Interviewer: The target is a winged helix-turn-helix domain-containing protein from Gammaproteobacteria.

Target sequence: MDKLKRSQNQIIKDHLLTGQSITRWQAIELYRIATLPTRINQLENTGLTIQRKRVNKDGKHWNVYWIDADNLASGVQS

Starting antibody Fv: VH: EVQLQQSGTVLARPGASVKMSCKASGYTFTDNAIHWVKQRPGQGLEWIGTIQPEVDVPSYNQKFKGKAKLTAVTSASTAYMEVSSLTNEDSAVYYCTRKVVTPDTIVTYWGQGTSVTVSS VL: DVLMTQTPLSLPVSLGDQASISCRSSQSLSEELGKIVLEWYLQKPGQSPKLLIYKLSNRASGVPDRFSGSGSGTDFTLKISRVEAEDLGVYYCFQGLGKPTFGGGTKLEIK

A model of the two together, with the target as the first chain:
Amino acid sequence: MDKLKRSQNQIIKDHLLTGQSITRWQAIELYRIATLPTRINQLENTGLTIQRKRVNKDGKHWNVYWIDADNLASGVQS
Amino acid sequence: EVQLQQSGTVLARPGASVKMSCKASGYTFTDNAIHWVKQRPGQGLEWIGTIQPEVDVPSYNQKFKGKAKLTAVTSASTAYMEVSSLTNEDSAVYYCTRKVVTPDTIVTYWGQGTSVTVSS
Amino acid sequence: DVLMTQTPLSLPVSLGDQASISCRSSQSLSEELGKIVLEWYLQKPGQSPKLLIYKLSNRASGVPDRFSGSGSGTDFTLKISRVEAEDLGVYYCFQGLGKPTFGGGTKLEIK
């Protein structure tokens, strides 16, 4: 329920605001968050602009997410 | 041991360009962003931009758009910065730095700096 | 852009003194955002900067407990309870939200 702990959305937001990118595997490894795409969509609904790019390697593909400094500056001002 | 090894001192003429390097070792290069910071002699630190190495996508301080170009070559575990149309205002030490965020802490690693001197 | 203004520009001290360095942001940082994006760095002469404090008040690895960070809103403070010779250098505050911005620096030096 509504506990004192940070929400999954807040954890992912905190990570992105340090200027680091994140993948779903990193979200699981670092934070045990299995639902990164959902976190990203919900964060975008709050006004953040989150960049993404698809990586293809060894027959697998995944998204890398990050916040461009220009987009963060716009969001913070509002 | 994690290291960011930067390329050596550059003496340049006005109007030229310089491309400097930041070679990473001791970790998986694509795990973290590389930030670039400028420090003019006797002055403070100024953020230039950030490169996301896995996707080779930069972001820039507006002041440095068109002046600096950031790239990353994953096969060489190396980030690059090119500074163009050099003037005396570009004479500085340039640092690359890596920030690692974990649930418990933040750790930073800095290169030793590349000194660029543009002749008057 | 968020501007970070440090005072004083120079802080002469005797060894063993307490030192206090102030940093003010041009925009209010929420307590949550301040904890995420506010950092302090030390640059000793001839060296690269080193992280001292992250997320407002957490000491980086290897940083002695005589260093403490605090603040909220637009006002942030770094304190050194007992200055030692290895503490001398230039201190920078830093905010990492949006376009990263350093303060102008405070030189800690012996009287």

Designer: Every structure and binding effect here is a prediction, as none of these binders has been made or tested.

Interviewer: With H: and L: marking the binder's heavy and light chains, each numbered sequentially, what does H:P103L do?

Designer: Predicted binding is stronger, so this becomes the template. In CDR-H3, proline rests against target Y31. Leucine keeps that contact, reaches target I11 and forms a backbone hydrogen bond with target R6. Its longer nonpolar side chain and less constrained backbone probably suit this patch.

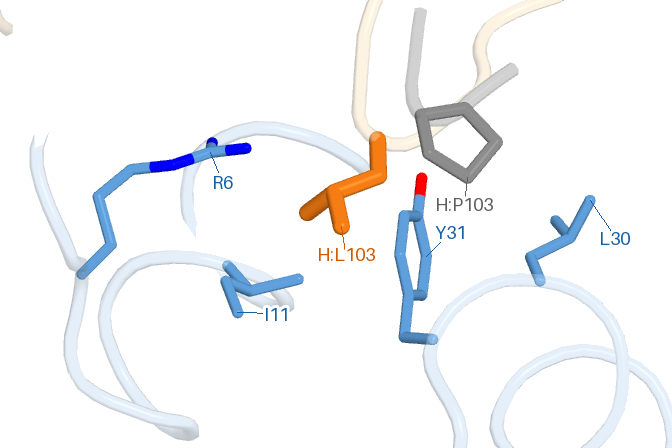
H:P103L near target R6, I11, L30 and Y31, with the old side chain gray, the new one orange and target residues blue. Throughout, dashed lines are the polar contacts of just the one model drawn; the text counts only contacts that most of the models share.

Interviewer: What about H:N32L+H:V57I?

Designer: That candidate ranks far lower. In the template, H:N32 of CDR-H1 grazes target Q20, and H:V57 of CDR-H2 lies against target W66. The new complex cannot be modelled reliably, so neither substitution can be singled out.

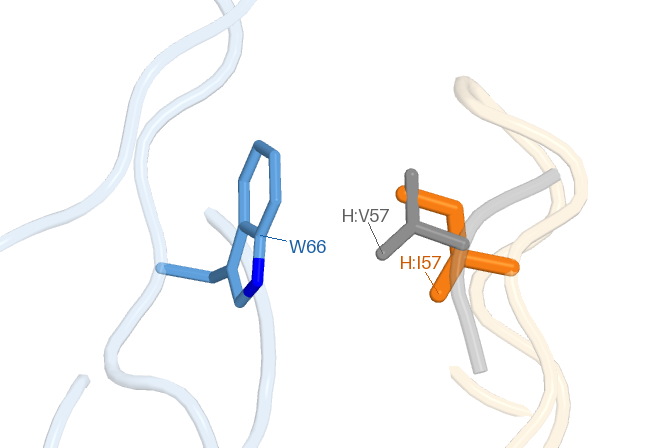
H:V57I beside target W66.

Interviewer: And H:N32I alone?

Designer: It is predicted to bind worse. Isoleucine and neighboring H:A33 now press against target Q20, while L:L97 loses target L17. Nonpolar bulk may be a poor match for the glutamine's polar amide.

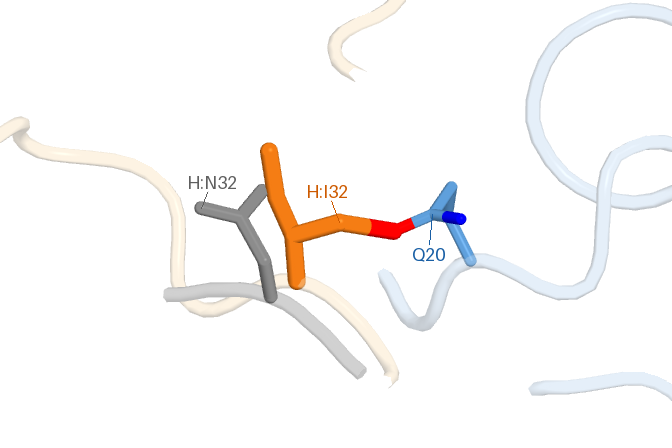
H:N32I beside target Q20.

Interviewer: How does H:S59N fare in CDR-H2?

Designer: It is expected to hurt. Serine and asparagine both only skim target D68 and A69. Hydrogen bonds appear elsewhere, to target Q10, Q20 and S21, while H:Q52 loses its packing on target W66. That loss may matter, but the local contacts offer no explanation.

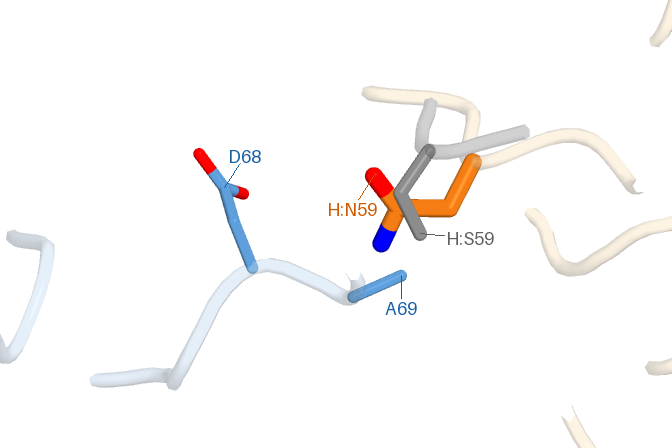
H:S59N near target D68 and A69.

Interviewer: What happens with L:L29F+L:L97Y?

Designer: This ranks higher, and both substitutions enter the template. Position L:29 in CDR-L1 has no consistent target contact either way. In CDR-L3, leucine touches target L17, whereas tyrosine spans L17, L72 and V76. A broad ring on that hydrophobic surface plausibly outweighs some lost heavy-chain contacts, though tyrosine's contribution is not isolated.

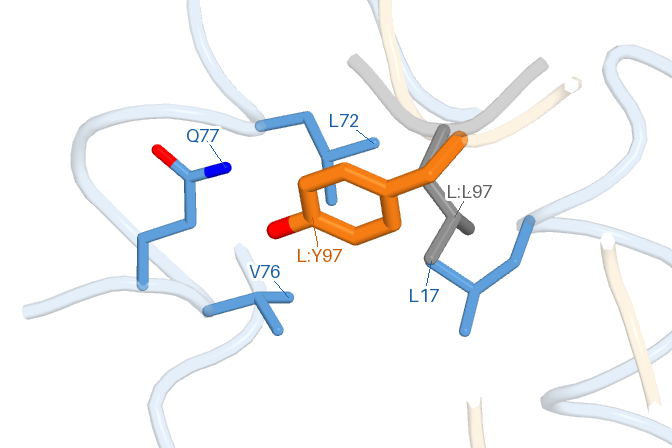
L:L97Y with target L17, L72, V76 and Q77.

Interviewer: What comes of H:T102N+L:K99E?

Designer: Predicted binding is far weaker, with no dependable placement on the target. H:T102 in CDR-H3 only brushes target Y31, but L:K99 in CDR-L3 packs against target A69 and D70 and forms a salt bridge with D70. Glutamate would put like charges together, a likely cause, although both substitutions could contribute.

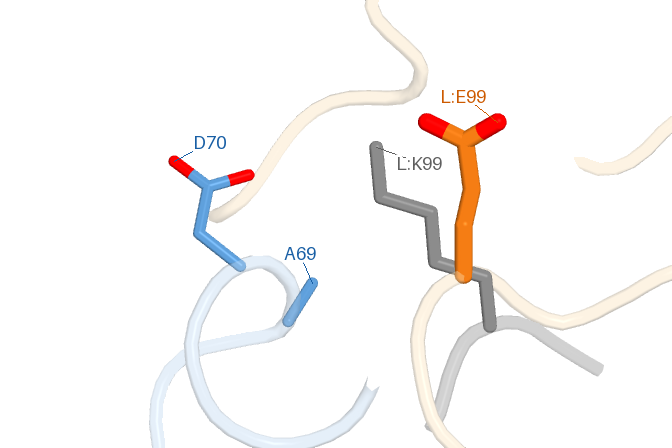
L:K99E near target A69 and D70.

Interviewer: And H:V101A+L:K99N?

Designer: The pair ranks much lower. In CDR-H3, valine lightly touches target Q20, L30 and Y31, while alanine makes a backbone hydrogen bond to Q20. The neutral asparagine gives up the salt bridge to target D70 and hardly reaches A69. Gains elsewhere apparently fail to make up for the shorter side chains.

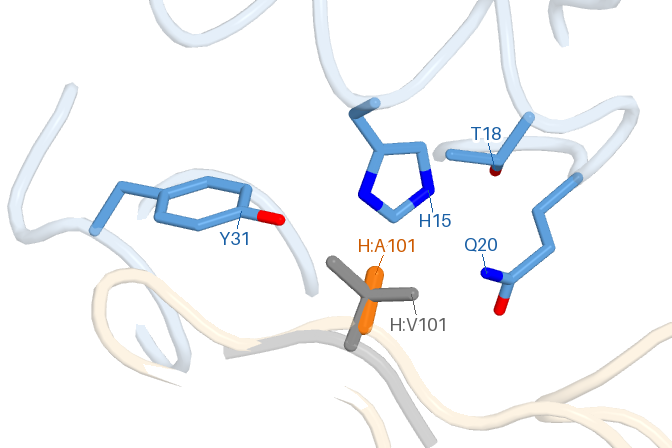
H:V101A among target H15, T18, Q20 and Y31.

Interviewer: Where does H:D31P+L:Y97M land?

Designer: It is predicted to bind much worse. Proline in CDR-H1 loses the backbone hydrogen bond that H:D31 makes with target Q26. Methionine keeps target L72 but lets go of L17 and V76, and framework H:K65 loses its salt bridge to target D70. Any of these losses could matter.

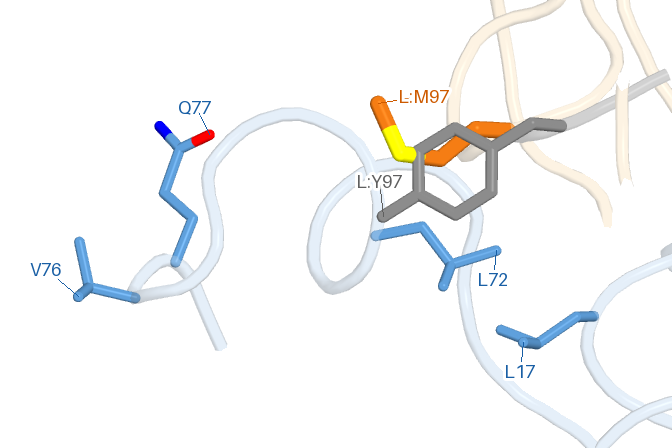
L:Y97M with target L17, L72, V76 and Q77.

Interviewer: What about H:K99R+L:K99N, changing a lysine on each chain?

Designer: That is expected to hurt badly, and the binding geometry becomes uncertain. H:K99 in CDR-H3 makes only slight contact with target Q20, whereas L:K99 pairs with target D70. Removing the light-chain charge is again a suspect, but the bulkier arginine may share the blame.

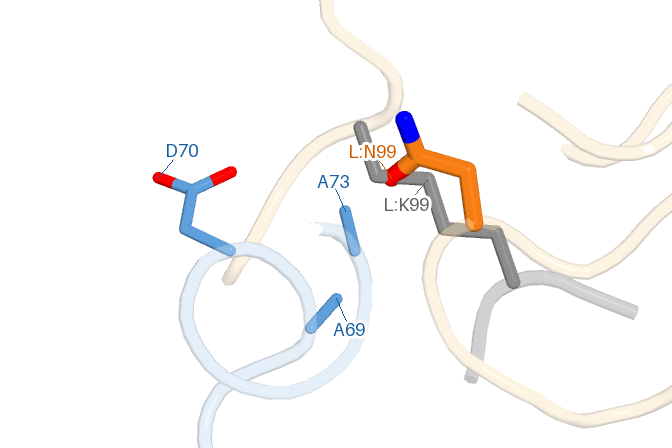
L:K99N near target A69, D70 and A73.

Interviewer: How does H:S59A+L:G98N compare with the template?

Designer: It ranks lower. Position H:59 stays at the fringe, near target A69. In CDR-L3, glycine sits lightly against target L17, A69 and L72. Asparagine leans on target A73 instead, and adjacent L:K99 loses its packing on A69. An added side chain may unsettle this loop, though its effect is not separated from alanine's.

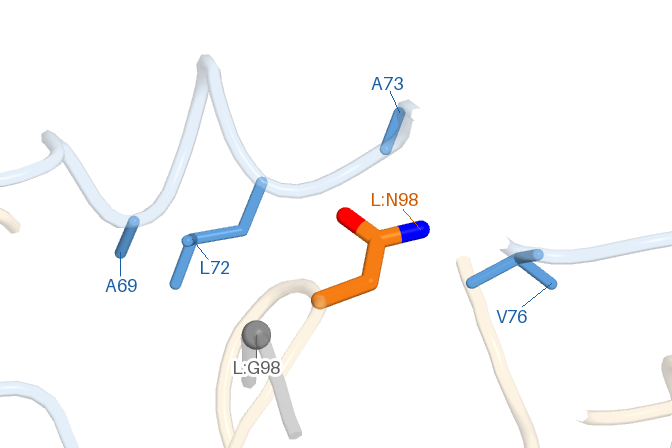
L:G98N among target A69, L72, A73 and V76.

Interviewer: What does H:Q52L+L:I36V do?

Designer: It is predicted to bind better, and the template takes both. In CDR-H2, glutamine's hydrogen bonds to the target backbone at G19 and S21 give way to leucine packing against S21 and W66. In CDR-L1, valine contacts target D14 just as isoleucine does. Meanwhile, L:Q27 reaches target V76, and L:Y97 adds contact with target G75 and a hydrogen bond to the L72 backbone. Covering the tryptophan may help, but so may the closer light-chain fit.

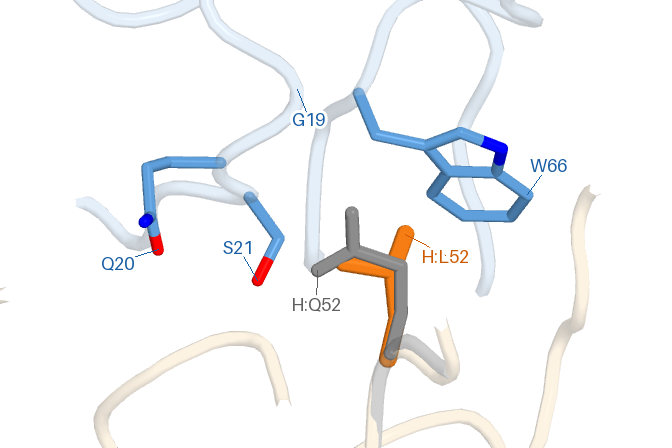
H:Q52L with target G19, Q20, S21 and W66.

Interviewer: And H:S59T+L:K55G?

Designer: Predicted binding is about the same, so the template stays. Threonine, like serine, just grazes target A69. Glycine in CDR-L2 removes a positive charge close to target R6, which should ease repulsion, but H:L103 loses its backbone hydrogen bond to R6. The effects may cancel.

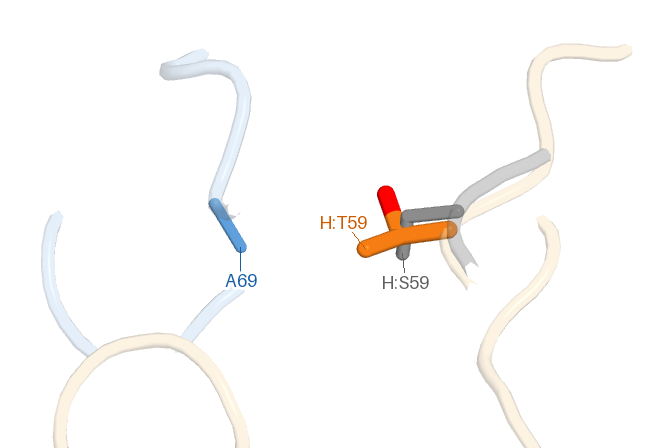
H:S59T beside target A69.

Interviewer: What is the outcome for H:A33E+H:L103N?

Designer: It ranks far lower. In CDR-H1, alanine's backbone hydrogen bond to target Q20 is traded for glutamate packing on Q20 and hydrogen bonding to S21. Asparagine at H:103 loses leucine's packing on target I11 and Y31, along with the bond to R6. A polar group probably serves that patch poorly, although glutamate could also carry a cost.

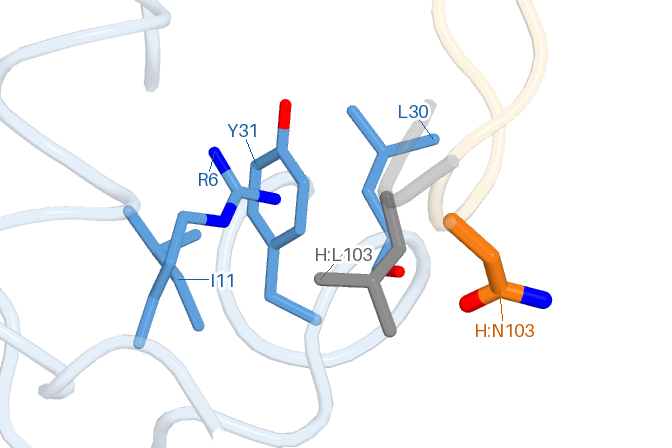
H:L103N near target R6, I11, L30 and Y31.

Interviewer: What about L:K99I by itself?

Designer: Predicted binding is much weaker. Isoleucine scarcely touches target A69 and D70 and cannot form the salt bridge. Neighboring L:G98 also loses its backbone hydrogen bond with target L17. This isolates the position and suggests that lysine's reach and charge help seat the loop, consistent with the glutamate and asparagine candidates.

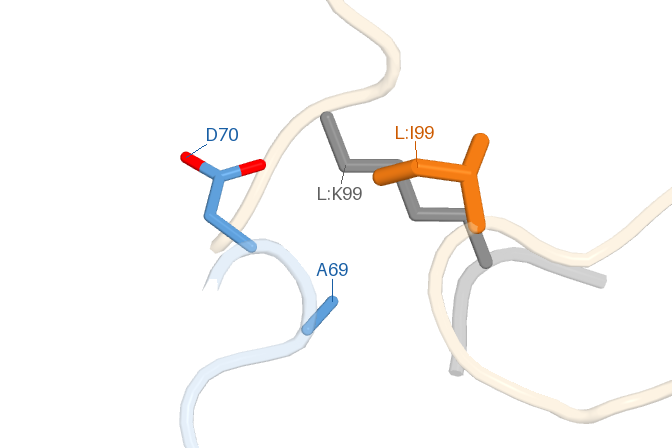
L:K99I near target A69 and D70.

Interviewer: How does H:H35T+L:V36M do?

Designer: It ranks about level, leaving the template unchanged. Threonine drops the faint contact that H:H35 in CDR-H1 has with target Q20. Methionine keeps target D14 and extends to L17, but L:Y97 loses target G75 and its hydrogen bond to L72. The extra reach seems to bring no net benefit.

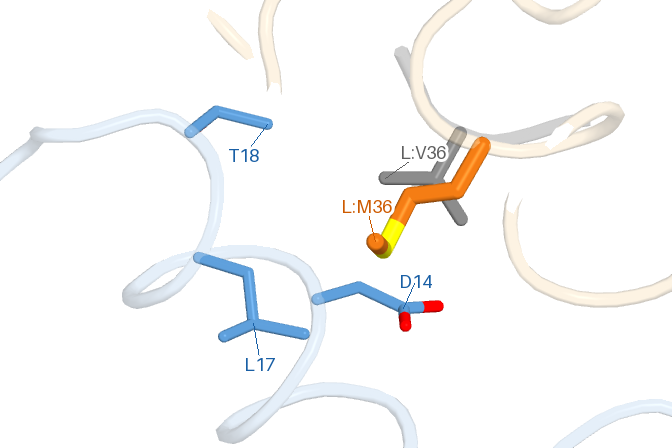
L:V36M with target D14, L17 and T18.

Interviewer: Which design is best overall?

Designer: The one carrying H:Q52L+H:P103L+L:L29F+L:I36V+L:L97Y. It ranks far higher than the start, and its interface is predicted with confidence.

Final sequence: VH: EVQLQQSGTVLARPGASVKMSCKASGYTFTDNAIHWVKQRPGQGLEWIGTILPEVDVPSYNQKFKGKAKLTAVTSASTAYMEVSSLTNEDSAVYYCTRKVVTLDTIVTYWGQGTSVTVSS VL: DVLMTQTPLSLPVSLGDQASISCRSSQSFSEELGKVVLEWYLQKPGQSPKLLIYKLSNRASGVPDRFSGSGSGTDFTLKISRVEAEDLGVYYCFQGYGKPTFGGGTKLEIK

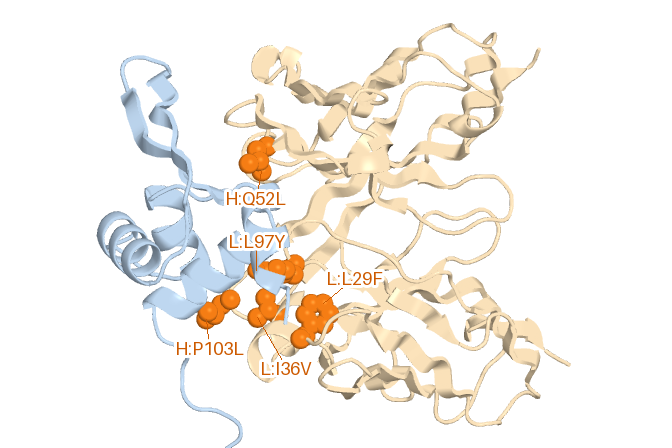
The whole final complex, with the target pale blue, the binder pale orange and side chains that differ from the start as orange spheres.

Interviewer: What does this target want from a binder?

Designer: The predictions favor a long, positive side chain at L:99 facing target D70, and leucine at H:103 against target I11 and Y31. Single substitutions support both. Paired substitutions suggest a broad aromatic at L:97 over target L17, L72 and V76, and a nonpolar residue at H:52, joining H:V55 and H:V57 around target W66.

The best model also holds hydrogen bonds from H:E54 to target W62, and from the binder's backbone at H:D31 to target Q26, at H:A33 and H:K99 to target Q20, and at L:G98 to target L17.

The predictions argue against removing or reversing the L:99 charge, isoleucine or leucine at H:32, and asparagine at H:59. More tentatively, they disfavor a polar side chain at H:103 and added bulk at L:98. Extra hydrogen bonds are not in themselves expected to help when they come at the expense of hydrophobic packing or the salt bridge to target D70.